Mutating a minibinder against sigma-70 region 4

The target was region 4 of sigma-70 from Pseudonocardia, part of a bacterial transcription initiation factor. Every structure and effect on binding described here was a computed estimate, presumably reasonable but never measured.

Target sequence: MSQSEEPAVRALRELREQLAATIGDLETAAERLAELAELRTAGRSWSEIVLDEDRPLIVETITQALDDLGAVGSRFRREEARALHQEEMSISRIGQLFGVSRQRISALIHGGPPADRPVRAPAGDDG

Starting design, a 64-residue minibinder: SIDVTKLSDEELDAVLARAFSDFTWAYSDVELAGGGEAERARRAYRRAAREFLRVMFEWIERRR

Predicted complex (target, then binder):
């Protein structure tokens, strides 16, 4: 068994790390967009620019960064709700605190993966 | 949509916090959606993600 960092504390640390990673990814995407604009201004055709664009595409990079942040942020909220419930706060009171229904808190606490399993990306995200 | 370029740093931080909260709840809704709710949840996620991205780019620009 690994040294036990509380699941909510681990999720908070991972959220902080993911925020930093997302900022870097978005800055990189902005730099790549500026490079494409420079190529066009220098006379390259749009067909050459599009065909020569590095993989993954800029939009794919942005989409993945947001999905990663969403997953980590969602996991933090789930682990925070679980921690409050373990400290004997009722599901109804957690809902009031988070500004959502009791049913949503119950689904969040019970419907997500166990604390020791990786979070999976949503199956239907076309984003 | 609010013109975030005109917000104070304090106002921008508050708008970012709200946009982040909406975005992460929308992600949770996609994970939990079943059946006929799945497409509505995905559309809401895309809207919340776009709004979060817009606000976050302004926040990043101020730090450059």
């Amino acid at each position: 068994m690994s040294q036990s960092e509380e699941p909510a504390v681990r999720a908070l640390r991972e959220l902080r790390e993911q925020l930093a990673a997302t900022i870097g990814d978005l800055e990189t995407a902005a730099e790549r967009l500026a490079e494409l604009a420079e190529l066009r201004t220098a006379g390259r055709s749009w067909s050459e620019i599009v065909l020569d664009e590095d993989r993954p595409l800029i939009v794919e990079t942005i989409t993945q960064a947001l999905d990663d942040l969403g997953a980590v942020g969602s996991r933090f909220r789930r682990e925070e709700a679980r921690a409050l419930h373990q400290e004997e706060m009722s599901i109804s009171r957690i809902g009031q605190l988070f500004g959502v229904s009791r049913q949503r808190i119950s689904a969040l606490i019970h419907g997500g993966p166990p604390a020791d399993r990786p979070v999976r990306a949503p199956a239907g995200d076309d984003g | 949509s609010i013109d975030v370029t005109k917000l104070s740093d304090e106002e921008l931080d508050a708008v970012l916090a709200r946009a982040f909260s909406d975005f992460t709840w929308a992600y949770s809704d996609v994970e939990l959606a079943g059946g006929g709710e799945a497409e509505r949840a995905r559309r809401a996620y895309r809207r919340a993600a776009r709004e979060f991205l817009r606000v976050m780019f302004e926040w990043i620009e101020r730090r450059r």

The binder lay against the target with two helices. On helix 1, F20 and F23 met the leucines around target L69, while W25 nestled among target R77, F98, V100, R104 and L108. Nearby, T24, S28, D29 and E31 made polar contacts with target S74 and the arginines. Helix 2 laid F52, L53, M56, F57, W59 and I60 across a largely hydrophobic surface that included target I23, L26, I62 and L66.

Candidate 1. R46K replaced a helix 2 arginine that had no lasting contact with the target. The mutation was predicted to be tolerated, with little change in binding. Lysine found no partner either, as seemed reasonable for a charge-preserving swap outside the interface. The starting design remained the running best.

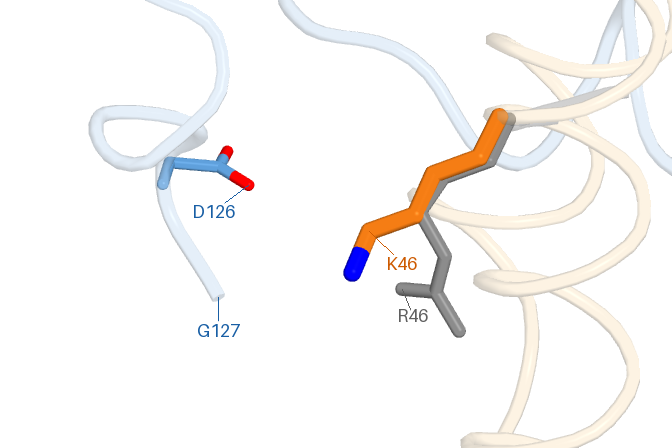
R46K near target D126 and G127, with the old side chain in gray, the new one in orange and target residues in blue. Each close-up shows one of several predicted models, with close polar atoms joined by dashes; the description keeps to bonds found in a majority of the models.

Candidate 2. F20K and W25F altered two helix 1 aromatics, the first resting on target L15 and L69, the second in the site around target V100 and L108. The predicted effect was negative, and the pair was dropped. The binder could no longer be placed reliably. A charge among leucines or a smaller ring at position 25 could each have been responsible.

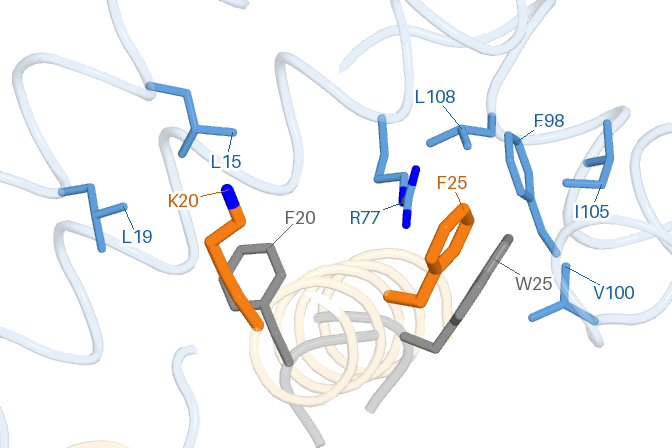
F20K and W25F with target L15, L19, R77, F98, V100, I105 and L108.

Candidate 3. R42D reversed the charge of a helix 2 residue with no steady target partner. Predicted binding stayed about the same, and the mutation was not kept. The aspartate was equally unengaged, suggesting that charge mattered little here.

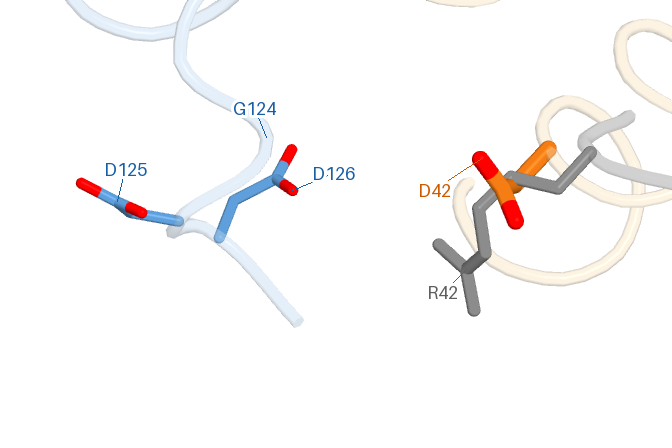
R42D near target G124, D125 and D126.

Candidate 4. D29E lengthened the helix 1 acid that formed a salt bridge with target R104. It was predicted to be tolerated but did not displace the running best. Glutamate kept the bridge and also leaned against R104, while binder W25 lost its packing on that arginine. Gain and loss may have cancelled.

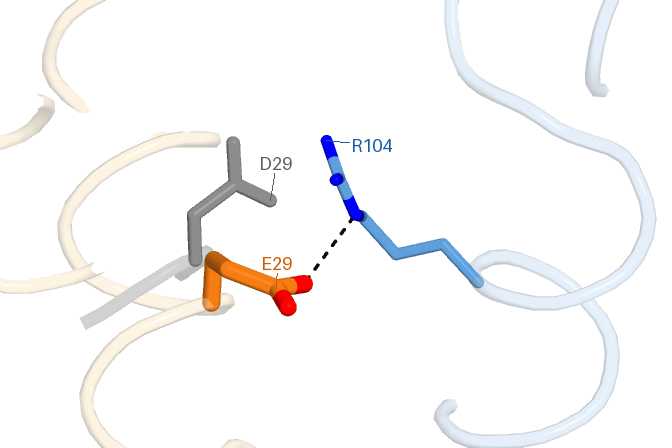
D29E beside target R104.

Candidate 5. Y27F removed the hydroxyl from a helix 1 ring lying on target G70 and A71, and A49F enlarged a helix 2 residue that grazed target L66. Together they were predicted to weaken binding greatly and were discarded. No dependable arrangement of the complex emerged. Phenylalanine may have been too bulky for position 49, though the missing hydroxyl could also have mattered.

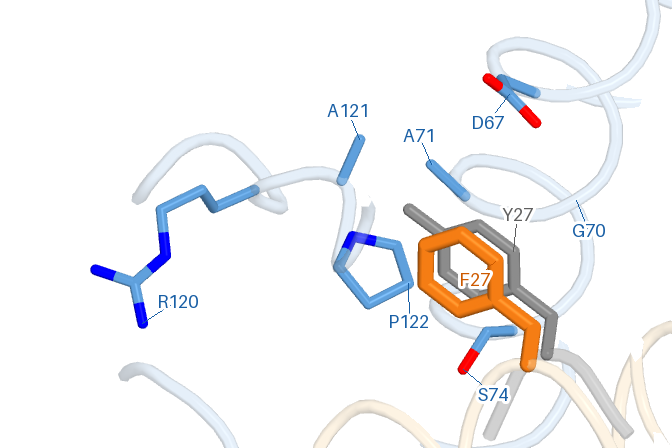
Y27F with nearby target residues, including D67, G70, A71 and S74.

Candidate 6. S28T changed the helix 1 serine hydrogen-bonded to target S74, and I60L changed a helix 2 residue touching target I23, L26 and E27. The pair was predicted to boost binding and became the running best. Threonine preserved the hydrogen bond, and leucine stayed on target I23 and L26. The contacts showed no obvious gain, although the added methyl at 28 or leucine's greater preference for helices might have helped.

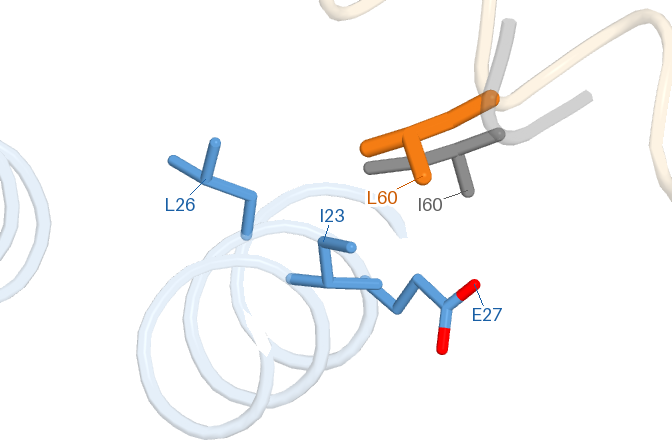
I60L against target I23, L26 and E27.

Candidate 7. On helix 1, F23L replaced a ring covering target L66, L69 and G70, while D29E extended the acid paired with target R104. This combination was predicted to diminish binding and was set aside. The salt bridge survived, but L23 only brushed target L66 and L69, and binder L53 lost target L26. Since D29E had been neutral in the starting design, looser packing seemed the likelier cause, though it was not isolated.

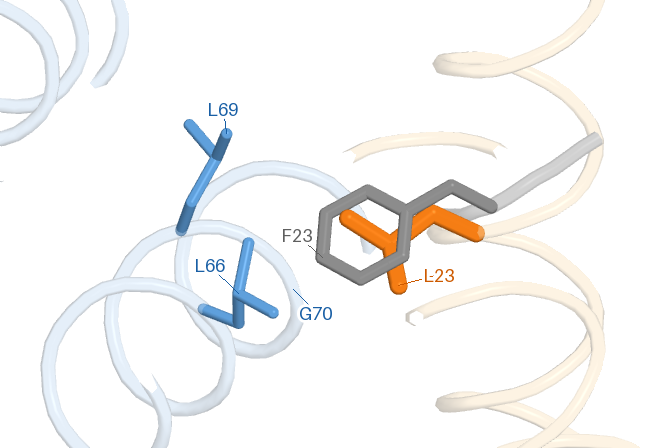
F23L with target L66, L69 and G70.

Candidate 8. T24M and T28D replaced two helix 1 threonines. T24 had sat against target G73 and hydrogen-bonded to target R77, while T28 had bonded to target S74. The predicted effect was strongly negative, so both threonines stayed. The modelled placement became uncertain, perhaps because this closely fitting stretch needed small hydroxyl-bearing side chains and could not accept a long methionine or a carboxylate.

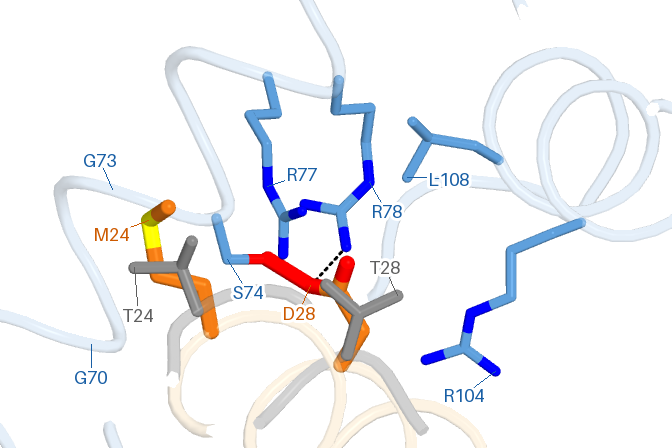
T24M and T28D among target residues including G70, G73, S74, R77 and R78.

Candidate 9. E31Q neutralized the helix 1 partner of target R78, and Y45N shortened the helix 2 residue hydrogen-bonded to target D67. The pair was predicted to be damaging and was not retained. Q31 bonded to target S74 in place of the salt bridge, and N45 made no lasting contact. New hydrogen bonds from binder S21 to target R77 and binder Y27 to target D67 apparently did not compensate, and binder W25 also slipped off target R104.

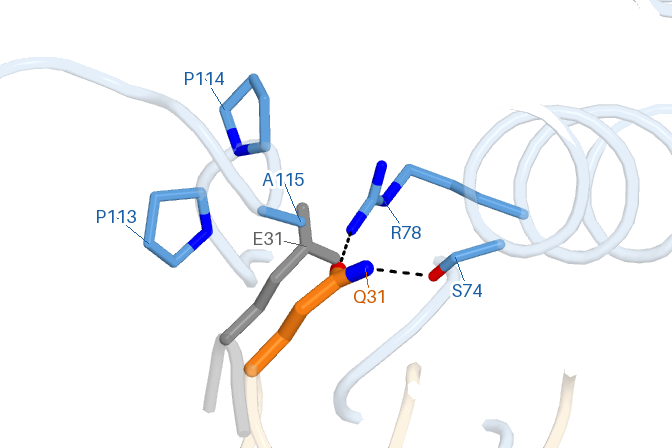
E31Q with target S74, R78, P113, P114 and A115.

Candidate 10. D13N altered a helix 1 residue outside the interface, and Y27W enlarged the ring over target G70 and A71. These mutations were predicted to strengthen binding, and both entered the running best. N13 remained unengaged, whereas W27 kept the tyrosine's contacts and reached target D67, S74, A121 and P122. Glycine and alanine leave room on a helix for a broad ring, so tryptophan was the more plausible contributor, though it was never tried alone.

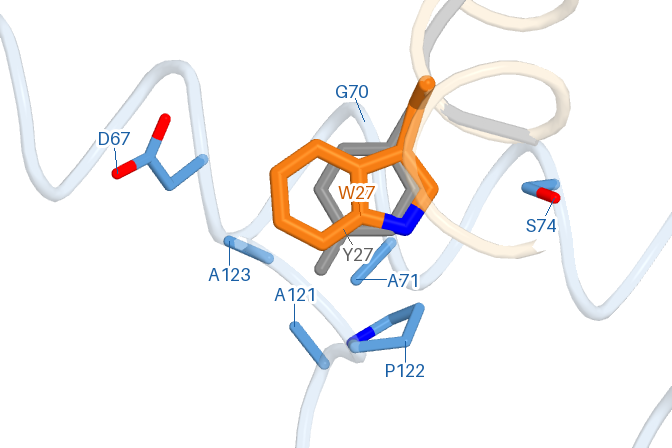
Y27W with target D67, G70, A71, S74 and A121 to A123.

Candidate 11. A26G removed the methyl group from a helix 1 alanine that had no stable target contact. It was predicted to diminish binding sharply, leaving the running best unchanged. Glycine made no contact either, but binder L53 lost target L26 and binder M56 lost target I23. Any effect was presumably indirect, through the seating of helix 2 in this particular sequence.

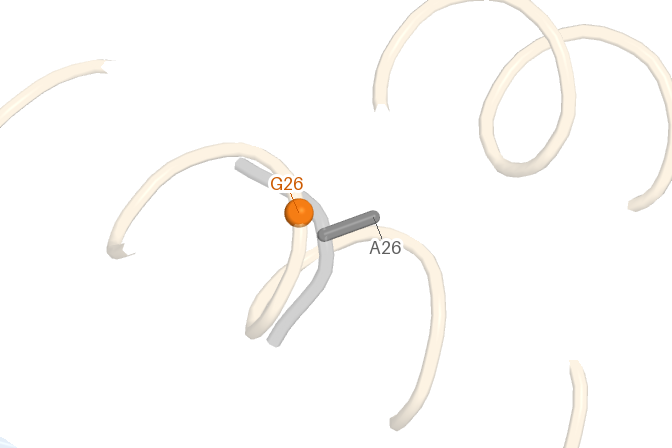
A26G, with no target residue near enough to be drawn.

Candidate 12. L53Y replaced the helix 2 leucine tucked among target L26, I62 and L66. The predicted effect was negative, and leucine was retained. Tyrosine touched the same residues, and binder M56 even gained target L26, so lost contacts were not the explanation. A larger ring with a polar tip may have suited this aliphatic patch less well.

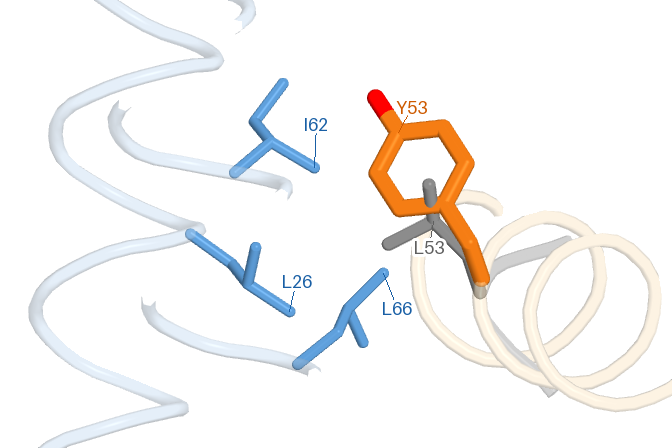
L53Y among target L26, I62 and L66.

Candidate 13. R18E and A26G changed two helix 1 positions, neither in steady contact with the target. The pair was predicted to be tolerated, without a gain that would carry it forward. Neither new residue engaged the target. R18E apparently offset the cost that glycine had carried alone, for reasons the contacts did not reveal.

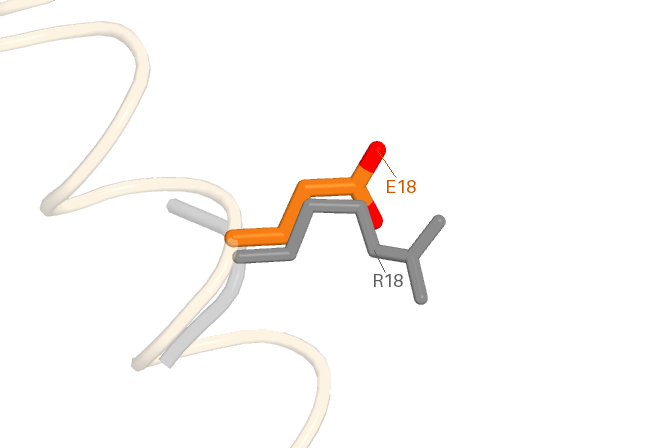
R18E, with no target residue within drawing distance.

Candidate 14. On helix 2, A49V enlarged the alanine that skimmed target L66, and L53N put an amide in place of the leucine against target L26, I62 and L66. The combination was predicted to be severely damaging and was dropped. V49 settled against target L66, but N53 retained only that same partner. A short polar side chain probably left the hydrophobic patch poorly covered, although valine may have shared the blame.

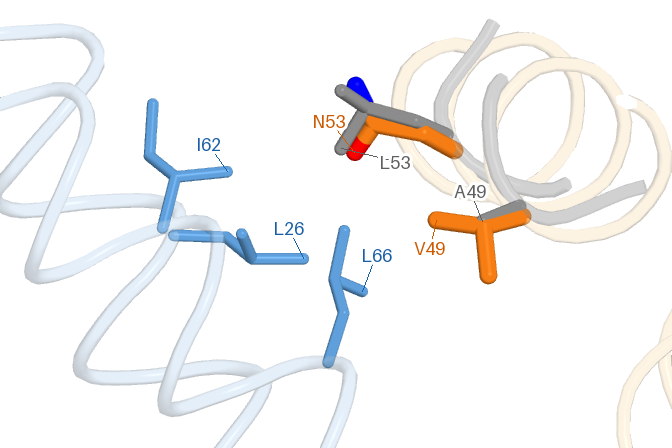
A49V and L53N with target L26, I62 and L66.

Candidate 15. E31Q removed the charge that paired with target R78, and R63M replaced an unengaged arginine near the end of helix 2. Binding was predicted to weaken greatly, and neither mutation was kept. No trustworthy placement was available to inspect. Both candidates containing E31Q had fared poorly, which hinted that the salt bridge mattered, but each had carried a second mutation.

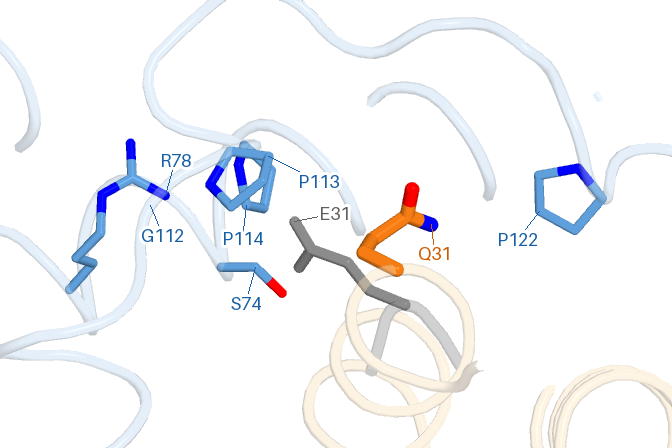
E31Q near target S74, R78, G112, P113, P114 and P122.

Candidate 16. F23L trimmed the side chain on target L66, L69 and G70, and A26G trimmed the noncontacting alanine about a turn along helix 1. The predicted effect was positive, making this the running best. L23 rested on target L69 and G70, while G26 stayed out of contact. Binder F20 gained target L15, and binder M56 gained target L26 as binder L53 lost it. The two smaller residues may together have let the helices settle differently, even though each had appeared in an unfavorable candidate.

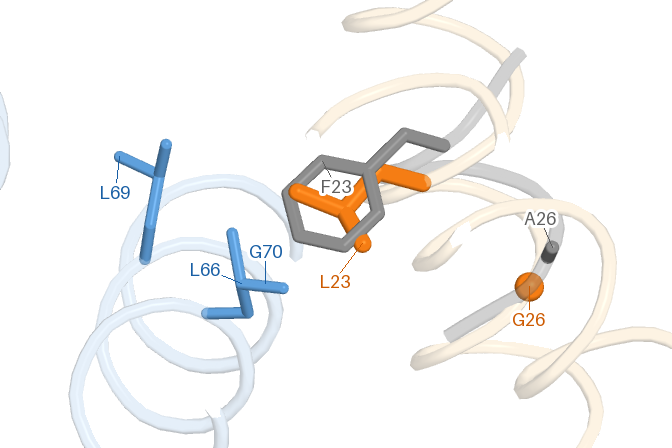
F23L and A26G with target L66, L69 and G70.

Candidate 17. R46N replaced the helix 2 arginine, which by now lightly brushed G124 and D126 in the target's tail. The mutation was predicted to be advantageous and was carried forward. Asparagine had no persistent partner, and binder V30 lost its contact with target P122. The contacts did not explain the gain, though they suggested that these encounters with the tail were dispensable.

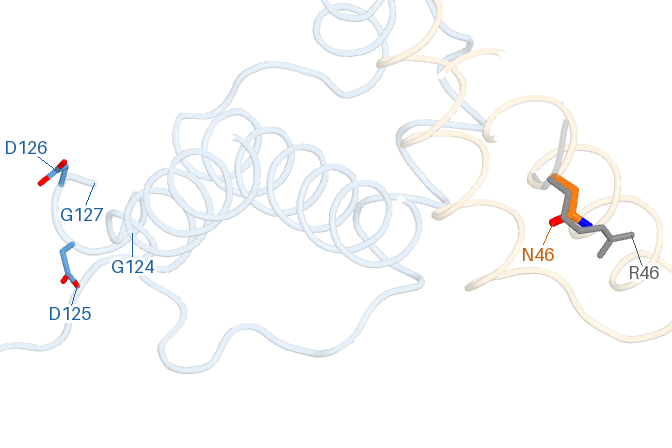
R46N near target G124, D125, D126 and G127.

Candidate 18. On helix 1, W25D replaced the ring set among target R77, V100, R104 and L108, while L32W enlarged the leucine on target A107 and G111. The pair was predicted to weaken binding markedly and was rejected. D25 formed salt bridges with target R77 and R104, and W32 spread from target R104 to P114. Binder T24, however, lost its hold on target G70 and R77. The new interactions probably could not replace the nonpolar surface that W25 had buried.

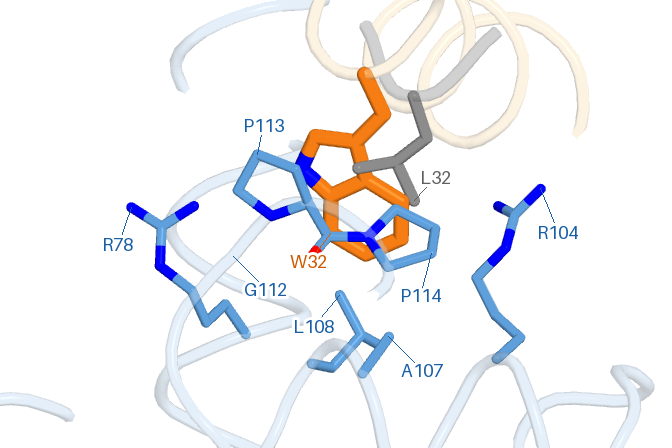
L32W with target R78, R104, A107, L108 and G112 to P114.

Candidate 19. L23F restored the ring where leucine touched target L69 and G70, and D29L removed the acid paired with target R104. The predicted effect was negative, so the running best stood. F23 regained target L66, and L29 lay against target R104 without a salt bridge. Neighboring contacts shifted too, with binder W25 trading target R104 for F98. The lost charge pair was a likely cost, although reversing F23L beside G26 may also have hurt.

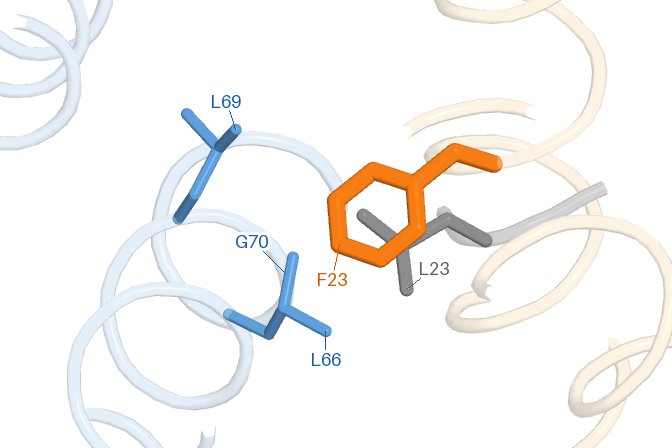
L23F against target L66, L69 and G70.

The best design overall was candidate 17, which carried D13N, F23L, A26G, Y27W, S28T, R46N and I60L. It was predicted to bind far better than the starting design, and its interface was modelled with confidence.

Final design: SIDVTKLSDEELNAVLARAFSDLTWGWTDVELAGGGEAERARRAYNRAAREFLRVMFEWLERRR

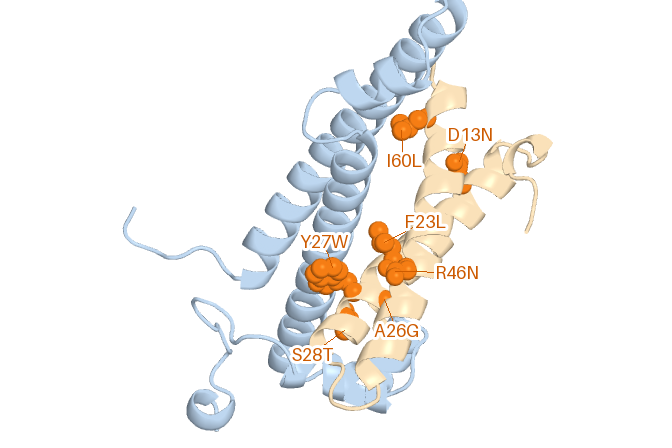
The whole final complex, with the target in pale blue, the binder in pale orange and the side chains that differ from the start as orange spheres.

Taken together, the predictions favored a binder with hydrophobic side chains over the target's leucine-rich surface, supplied by F20 and L23 on helix 1 and F52, L53, M56, F57 and L60 on helix 2. They favored tryptophan at 25, between the target's arginines and nonpolar residues, and at 27, over target G70 and A71, with L32 covering target A107. The preferred polar residues were threonines at 24 and 28 for target R77 and S74, acids at 29 and 31 for target R104 and R78, and tyrosine at 45 for target D67. At position 46, asparagine was preferred to arginine despite making no contact.

The predictions disfavored candidates with a charge at 20, a smaller residue at 25, larger residues at 49, tyrosine or asparagine at 53, or the loss of those hydroxyls and acids. Most of that evidence came from paired mutations, so the individual assignments remained tentative. Leucine at 23 and glycine at 26 were favored only together, and were best regarded as a single choice.